# Reading a nanobody interface, one variant at a time

The target is hydroxymyristoyl-ACP dehydratase from Xanthomonadales, and the sequence shown may be only one domain of it.

Target sequence: MSEHATDRFRVAPDHPALPGHFPGNPLVPGVVVLDRVAAALEARGVVLAGFAQVKFAATLKPGEDARIELEPRDARWRFRVLRDADVVAAGEALAR

The binder is a nanobody, numbered sequentially along its chain rather than by an antibody scheme.

Starting nanobody, the first reference: EVQLVESGGGVVQPGGSLRLSCVASRIDYGIGLMAWYRQTPGNQRDWLATISLDGRKNYADSVKGRFTVSRDNAKNTVYLQMNSLRPEDTALYYCRDLIRNYWGQGTLVTVSS

The two are predicted to dock like this:
Amino acid sequence: MSEHATDRFRVAPDHPALPGHFPGNPLVPGVVVLDRVAAALEARGVVLAGFAQVKFAATLKPGEDARIELEPRDARWRFRVLRDADVVAAGEALAR
Amino acid sequence: EVQLVESGGGVVQPGGSLRLSCVASRIDYGIGLMAWYRQTPGNQRDWLATISLDGRKNYADSVKGRFTVSRDNAKNTVYLQMNSLRPEDTALYYCRDLIRNYWGQGTLVTVSS
């Protein structure tokens, strides 16, 4: 089983991309989540050309552990971002 | 819908430098993954560089070592520093939001000897 360090991430509560702080309940923006998916693809030598069919099914809070699953499908990579068993985000990444 | 505006293009002699800017507006969050492309007449847009939210950078071989991409997240702006310019670099330069799949209108760079 091959696993990269970039397949897991946690966003710190003081992350500068966390806009509009909610006392007691800050949320990780989607651009931050997709940035981590891009990092996981880069670790595999993939130059990202874009995303398609992205769906955010659950929120992610700072301090929560997230895991990225990647599955190559020809010129595309299916991805899921998971918090435990819950899907946070899913879609396709387009490789250059 | 996001709006991307490039600026900083112009006429420069070979060996010269230019710095392009791409300012994003009409967005709820900051910009994420961003890229620079260029296009000559009758050709496809060529990818030049990508910069991630946290500053990871990737370059096409044709510009590596001469071009540097950077960002200022407080200003929703991405930059392309172009050094050692050559006549072959003459093109219309575009920025692209890779998450939202939007393009700017482009800024013209002319390198003339």
């Amino acid at each position: 089983m091959s696993e990269h360090a970039t397949d897991r991430f946690r966003v710190a509560p003081d992350h500068p991309a966390l806009p509009g702080h909610f006392p007691g309940n800050p949320l990780v923006p989607g651009v931050v989540v997709l940035d981590r998916v891009a990092a996981a693809l880069e670790a595999r030598g993939v130059v990202l050309a874009g995303f398609a069919q992205v769906k955010f099914a659950a929120t992610l809070k700072p301090g929560e552990d997230a895991r990225i699953e990647l599955e190559p499908r020809d010129a595309r990579w299916r991805f899921r971002v998971l918090r435990d068993a819950d899907v946070v985000a899913a879609g396709e990444a387009l490789a250059r | 819908e996001v709006q991307l505006v490039e600026s900083g293009g112009g006429v420069v002699q070979p060996g010269g430098s230019l710095r392009l800017s791409c300012v994003a507006s009409r967005i709820d969050y900051g910009i994420g993954l961003m890229a620079w492309y260029r296009q000559t007449p009758g050709n496809q847009r060529d990818w030049l560089a990508t910069i991630s939210l946290d500053g990871r950078k990737n370059y096409a071989d044709s510009v590596k070592g001469r071009f540097t991409v950077s960002r200022d997240n407080a200003k929703n702006t991405v930059y392309l520093q172009m050094n050692s310019l050559r006549p072959e670099d003459t093109a219309l330069y575009y920025c692209r939001d890779l998450i939202r799949n939007y393009w700017g209108q482009g800024t013209l760079v002319t390198v003339s000897s």

Every structure and outcome below is computed, not measured, and real binding may differ.

## T50I with L53K

Both replacements sit in CDR2. In the reference, T50 makes only slight contact with the target's L48. L53 packs against the target's V32 and D35, and its backbone hydrogen-bonds to D35. The T50I, L53K variant's predicted binding to the target falls far short of the reference, which stays in place. The model gives no reliable pose for either new side chain, so contacts cannot explain the result. One suspicion is that K53, being charged, gives up the oily packing that L53 offers V32, but I50 may be equally to blame.

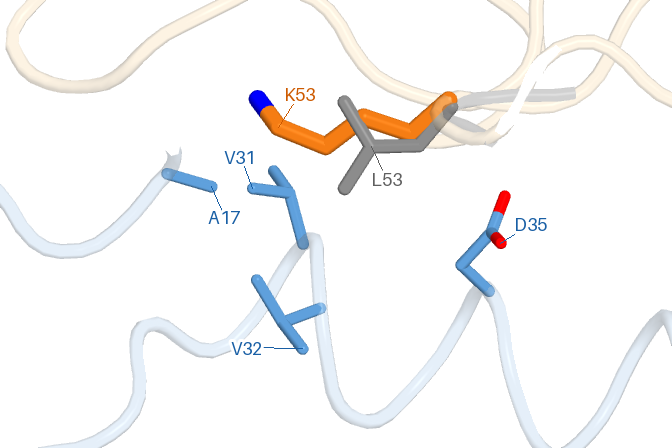
L53K laid onto the earlier design's pose, near the target's A17, V31, V32 and D35, with the old side chain gray, the new one orange and the target's residues blue. In every panel, a dashed line is a polar contact in that particular model; the text counts only contacts that most of the models share.

## R96T with I99V

These two replacements are in CDR3. The binder's R96 hydrogen-bonds to the backbone of the target's A49, while I99 nestles among V31, L34 and F51. Logged R96T with I99V: predicted affinity for the target worsens, and the reference is kept. T96 finds no lasting partner on the target. V99 still packs on L34 and F51 but lets go of V31, as a smaller side chain might. Nearby, L98 gains packing on G50 and a backbone-to-backbone hydrogen bond with F51, apparently too little to compensate. The two losses arrive together, so their shares cannot be separated.

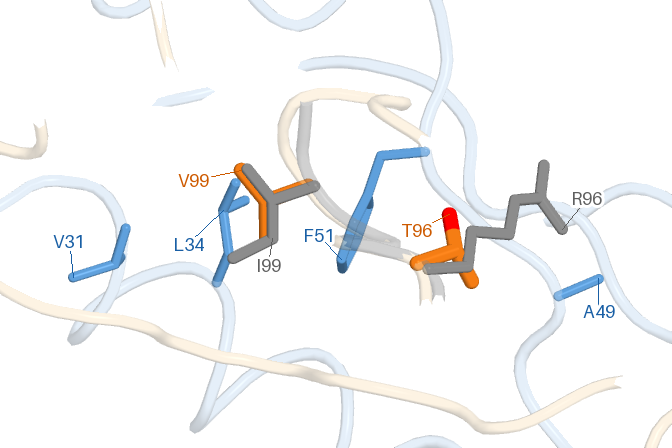
I99V and R96T beside the target's V31, L34, A49 and F51.

## G32Q with R100N

G32 is in CDR1 and R100 in CDR3, and each brushes lightly against the target's V31. The binder with G32Q and R100N is expected to bind the target far less avidly than the reference, so neither replacement is carried forward. Q32 now packs on V31, N100 has no stable contact, and the binder's L33 loses its packing on F51. These changes look modest beside so large a drop. Position 32 may simply have little room for a side chain, but the contacts do not prove it.

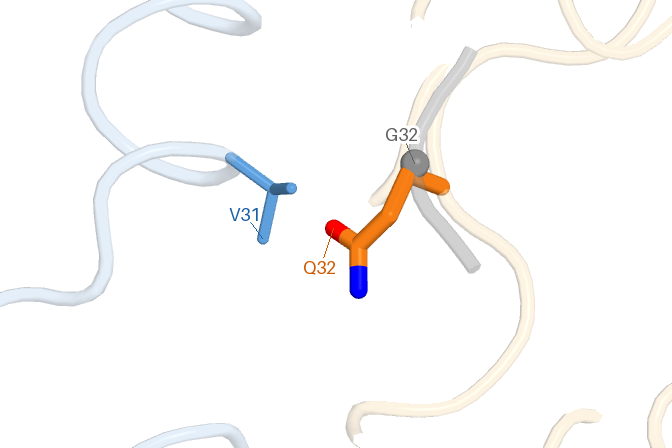
G32Q beside the target's V31.

## S52G with N58F

Both positions belong to CDR2, and both begin with faint contacts: S52 with the target's D35, N58 with its E42. The S52G, N58F variant's predicted affinity probably stays about level with the reference, which is retained. G52 behaves much as S52 did. F58 packs on E42, G45 and V47, and the binder's Y29 gains packing and a hydrogen bond with H21. Against that, L33 loses its packing on F51, and R56 loses its packing on E42. A plausible reading is that the gains from a large aromatic side chain are offset by losses elsewhere.

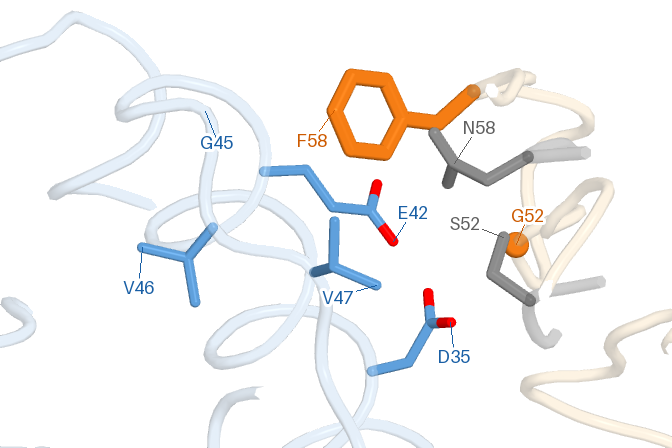
N58F and S52G near the target's D35, E42, G45, V46 and V47.

## L33Q with L53H

L33, in CDR1, packs on the target's A38 and F51. L53, in CDR2, packs on V32 and D35 and adds its backbone hydrogen bond to D35. The predicted binding of the L33Q, L53H variant is much weaker than the reference's, and the reference remains. Q33 shifts to packing on L48, and H53 keeps only a light touch on D35. Both replacements put a more polar side chain where an oily one had packed, which probably suits this largely apolar surface poorly. Which of the two costs more is unresolved.

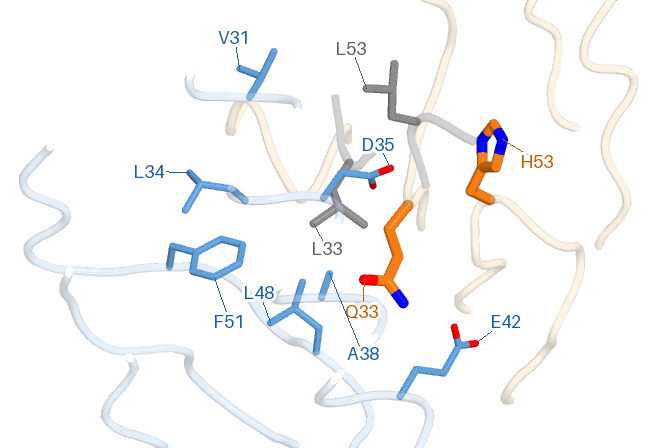
L33Q and L53H among the target's V31, L34, D35, A38, E42, L48 and F51.

## N58R with L98I

N58 has its faint contact with the target's E42. L98, in CDR3, lies lightly along L48, A49, G50 and F51. Logged N58R with L98I: predicted affinity for the target worsens, leaving the reference unchanged. R58 makes only weak contacts with E42, V46 and V47, despite carrying a charge opposite to E42's. I98 touches the same four residues as L98, just as lightly. The one clear loss is L33's packing on F51. The contacts do not really account for the decline.

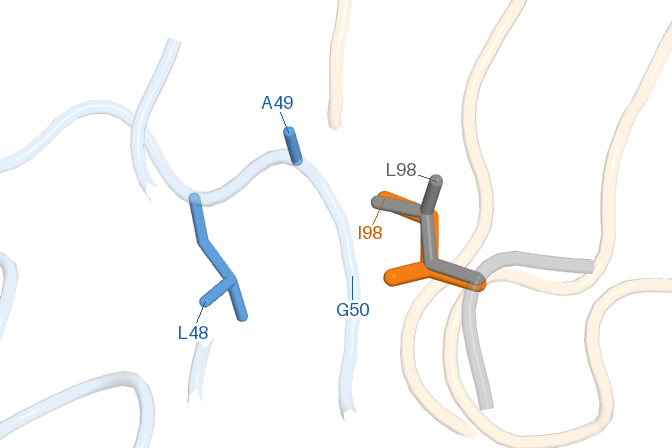
L98I beside the target's L48, A49 and G50.

## D54H with L98M

D54, in CDR2, forms a salt bridge with the target's R36, although it also sits near the like-charged D35. L98 again has its light contacts along L48 to F51. The binder with D54H and L98M should, by prediction, bind the target far less avidly than the reference, which is kept. H54 merely grazes H15 and D35, while M98 packs on A49. L33 loses its packing on A38 and F51, and R56 loses its hydrogen bond to the backbone of D35. The missing salt bridge is a likely contributor, though M98 changes at the same time.

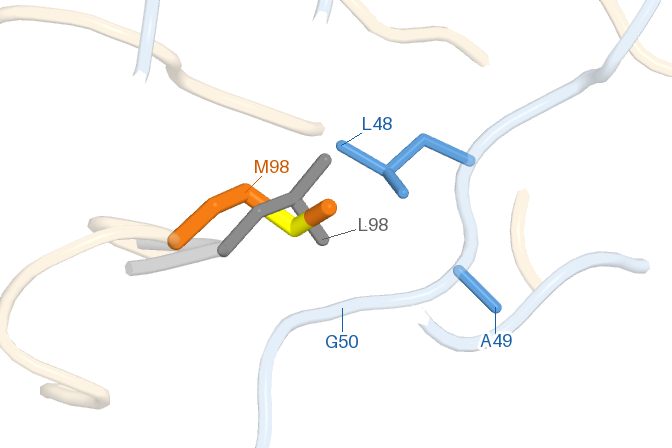
L98M beside the target's L48, A49 and G50.

## D54S with L98R

The same two positions change again, so the salt bridge between D54 and the target's R36 is at stake along with L98's light contacts. The D54S, L98R variant's predicted affinity probably sinks far below the reference, which stands. Neither new side chain is placed with confidence, so there are no contacts to interpret. Chemistry offers two suspects: S54 has no charge to pair with R36, and R98 brings a positive charge to a mostly apolar stretch.

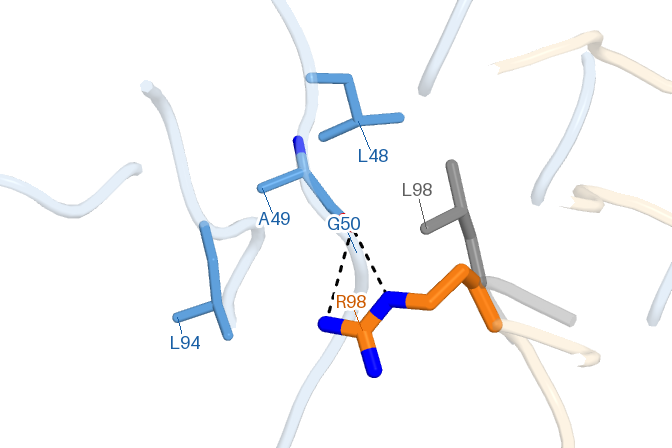
L98R near the target's L48, A49, G50 and L94.

## D54W with I99F

D54 has its salt bridge with the target's R36, and I99 packs on V31, L34 and F51. The D54W, I99F variant is predicted to underperform the reference, so the design does not change. Yet both new side chains find partners: W54 packs on H15 and A17, and F99 covers V31, L34, D35 and F51. L98 gains packing on G50 and a backbone-to-backbone hydrogen bond with F51, while L33 trades A38 and F51 for L48. More aromatic contact evidently does not guarantee a better design. Losing the acid that pairs with R36 may outweigh it.

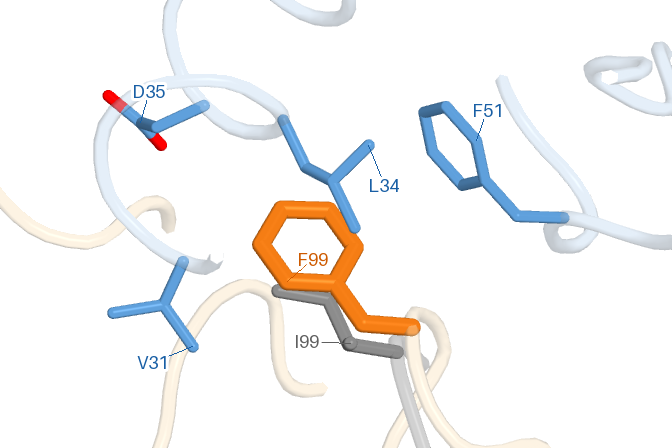
I99F among the target's V31, L34, D35 and F51.

## Y29D with N58Q

Y29, in CDR1, packs on the target's P29, and N58 only skims E42. Logged Y29D with N58Q: predicted affinity for the target improves, and this variant becomes the new reference. Q58 packs on E42 and V47 and hydrogen-bonds to the backbone of V46. D29 packs on V31. L33 exchanges F51 for L48, and L98 gains packing on G50 and a backbone-to-backbone hydrogen bond with F51. Glutamine is longer than asparagine yet still polar, which probably helps it engage the target here. What D29 contributes is less clear.

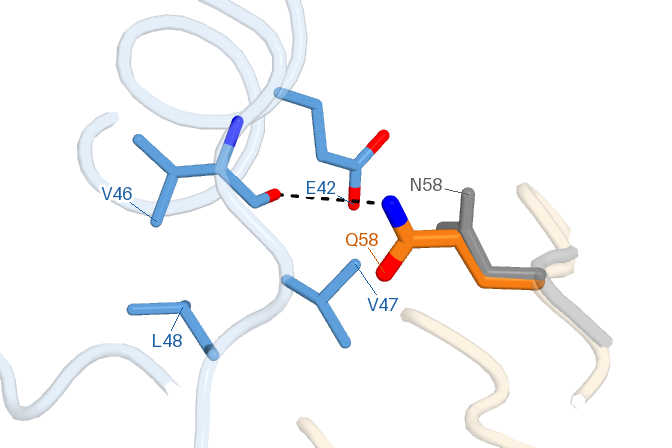
N58Q near the target's E42, V46, V47 and L48.

## G32F with R96S

G32 makes slight contact with the target's V31, and the binder's R96 hydrogen-bonds to the backbone of A49. The binder with G32F and R96S is expected to bind the target far less avidly than the reference, so both positions stay as they were. F32 packs on V31 and V32, but S96 holds nothing steadily. L53 loses its packing on V32 and D35 as well as its backbone hydrogen bond to D35. Perhaps the bulky F32 takes space that L53 needs, though the loss of R96 could also matter.

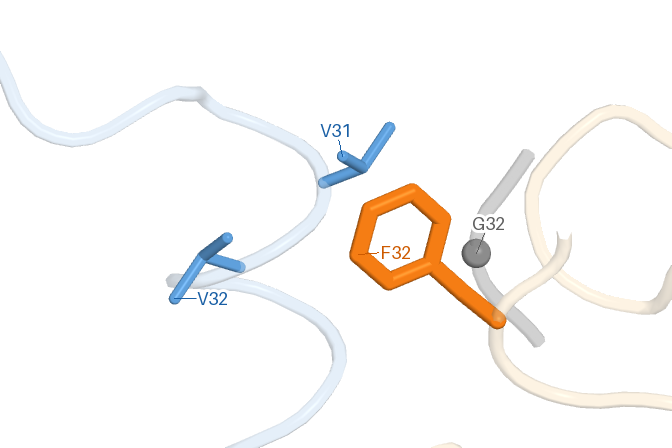
G32F beside the target's V31 and V32.

## D54E with L98Y

D54 has its salt bridge with the target's R36. L98 now packs on G50 and shares a backbone-to-backbone hydrogen bond with F51. The D54E, L98Y variant's predicted affinity probably rises above the reference, and both replacements are carried forward. E54 preserves the salt bridge and, like D54, lies close to D35. Y98 packs on L48, A49 and G50 and hydrogen-bonds to the backbone of L48, though the backbone bond with F51 goes. L33 regains F51, and the binder's N101 hydrogen-bonds to that residue's backbone. Tyrosine's mix of aromatic surface and a polar group seems well suited to this spot.

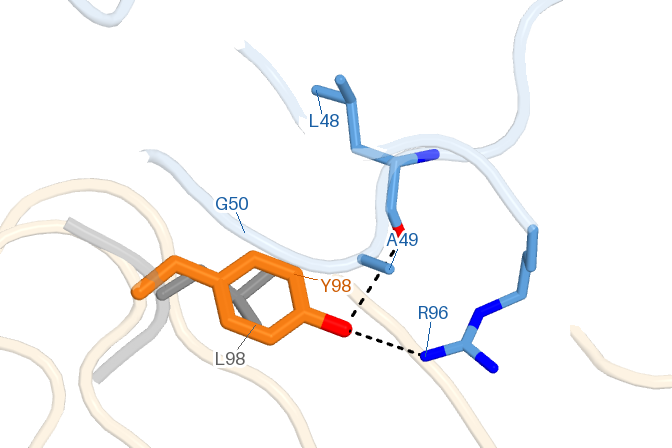
L98Y beside the target's L48, A49, G50 and R96.

## L53N with Y98W

L53 now packs on the target's V31, V32 and D35, with its backbone hydrogen bond to D35. Y98 has the packing and hydrogen bond just described. The L53N, Y98W variant's predicted binding to the target falls far below the reference, which is kept. Neither N53 nor W98 is placed reliably, so the cause stays open. N53 is small and polar where L53 packed on valines, and W98 is bulkier than the tyrosine it replaces; either could be responsible.

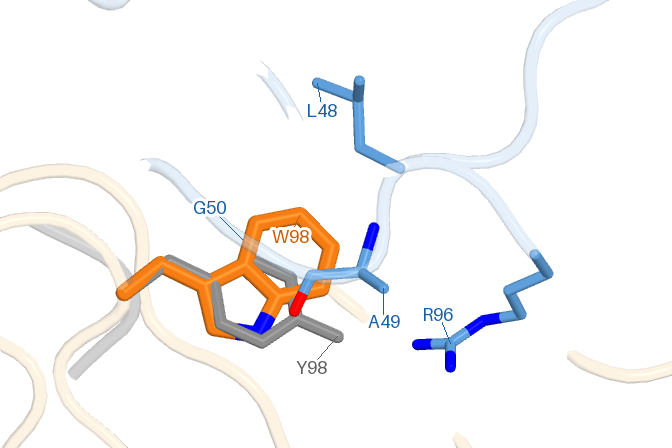
Y98W near the target's L48, A49, G50 and R96.

## T50L with R56H

T50 touches the target's L48 only lightly. R56, also in CDR2, does far more: it forms salt bridges with D35 and E42, hydrogen-bonds to the backbone of D35, and packs on A39 and E42. Logged T50L with R56H: predicted affinity for the target worsens greatly, and the reference holds. The model is unsure where either new side chain goes. Histidine is often uncharged near neutral pH, so it may pair poorly with two acids, but L50 is not cleared of blame.

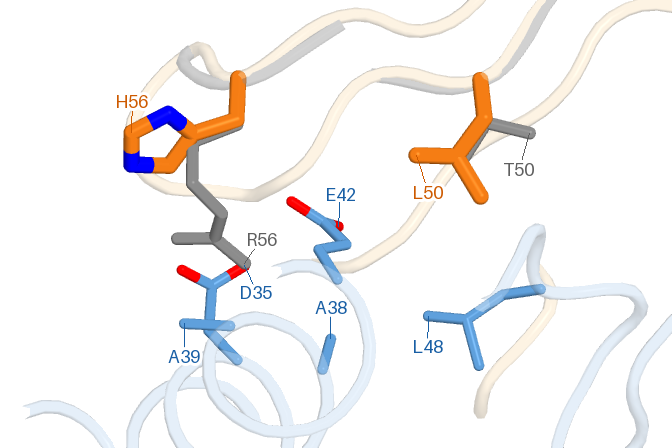
R56H and T50L laid onto the earlier design's pose, near the target's D35, A38, A39, E42 and L48.

## T50N with L53Y

T50 has its light contact with the target's L48, and L53 packs on V31, V32 and D35 while its backbone hydrogen-bonds to D35. The binder with T50N and L53Y should, by prediction, bind the target more avidly than the reference, and it takes over that role. N50 hydrogen-bonds to the backbone of L48. Y53 packs on H15, A17 and D35 and keeps the backbone bond to D35, while E54 adds one of its own to the same residue. L33 loses A38, and N101 loses its bond to F51. The new polar contact and the aromatic packing probably both help, but they are not tested apart.

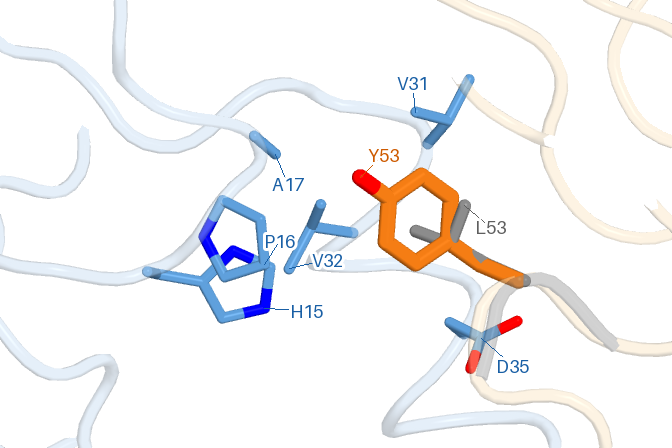
L53Y among the target's H15, P16, A17, V31, V32 and D35.

## E54D with Y98L

E54 forms a salt bridge with the target's R36 and a backbone hydrogen bond to D35, and Y98 packs on L48, A49 and G50. The E54D, Y98L variant's predicted affinity probably stays about level with the reference, which is not replaced. D54 keeps every contact E54 had. L98 packs on A49 and G50 and restores the backbone-to-backbone hydrogen bond with F51. D29 gains a hydrogen bond to H21, while R56 comes near the like-charged R36. Keeping the acid at 54 and an apolar side chain at 98 may explain the near tie.

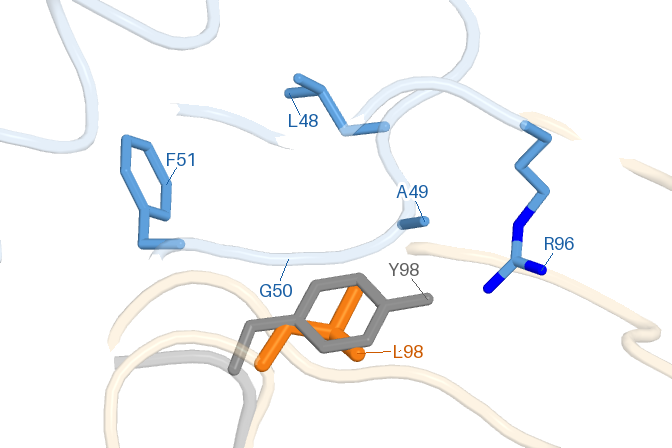
Y98L near the target's L48, A49, G50, F51 and R96.

## The final design

The best design overall is the T50N, L53Y variant, which also carries Y29D, N58Q, D54E and L98Y. It is predicted to be far better than the starting nanobody, with a confidently modelled interface.

Final nanobody: EVQLVESGGGVVQPGGSLRLSCVASRIDDGIGLMAWYRQTPGNQRDWLANISYEGRKQYADSVKGRFTVSRDNAKNTVYLQMNSLRPEDTALYYCRDYIRNYWGQGTLVTVSS

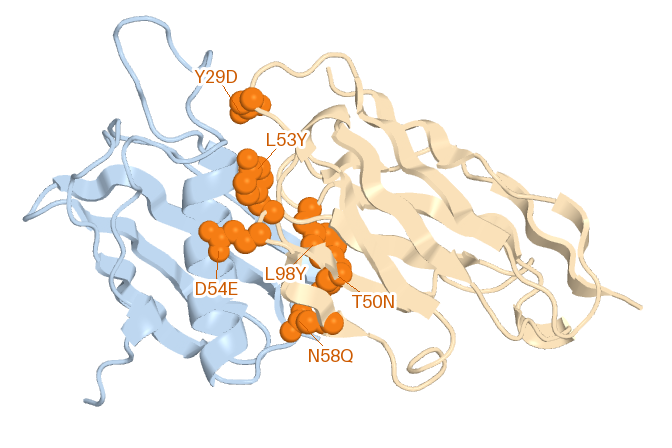
The whole final complex, with the target pale blue, the binder pale orange and the side chains that differ from the start shown as orange spheres.

## What this target wants from a binder

The predictions favor a CDR2 that meets the target's charges in kind. Position 54 wants an acid to pair with the target's R36: aspartate and glutamate both serve, while H, S and W all appear in weaker variants. Position 56 has an arginine that reaches D35 and E42, and its one replacement, histidine, coincides with a large loss.

Around these charges, polar side chains that can reach the target's backbone look useful. N50 and Q58 both do so, whereas oily I and L at position 50 appear only in much weaker variants. At 58, phenylalanine roughly breaks even and arginine sits in a weaker design. Position 53 favors tyrosine, or failing that leucine, over K, H or N.

In CDR3, position 98 suits tyrosine or leucine. I, M, R and W there all accompany losses, though never alone. I99 fills an oily pocket formed by V31, L34 and F51, and neither a smaller valine nor a larger phenylalanine comes with a gain. The binder's R96 is probably best kept, since both variants that replace it weaken, although its contact is absent from the final interface.

In CDR1, glycine at 32 and leucine at 33 look worth keeping. The framework's Y37 and W47 contact the target's R96, and W47 also packs on V47, but neither is tested. Above all, avoid trading the acid at 54 for extra aromatic contact, and avoid side chains at 32. Most replacements are tried in pairs, so these are leanings, not rules.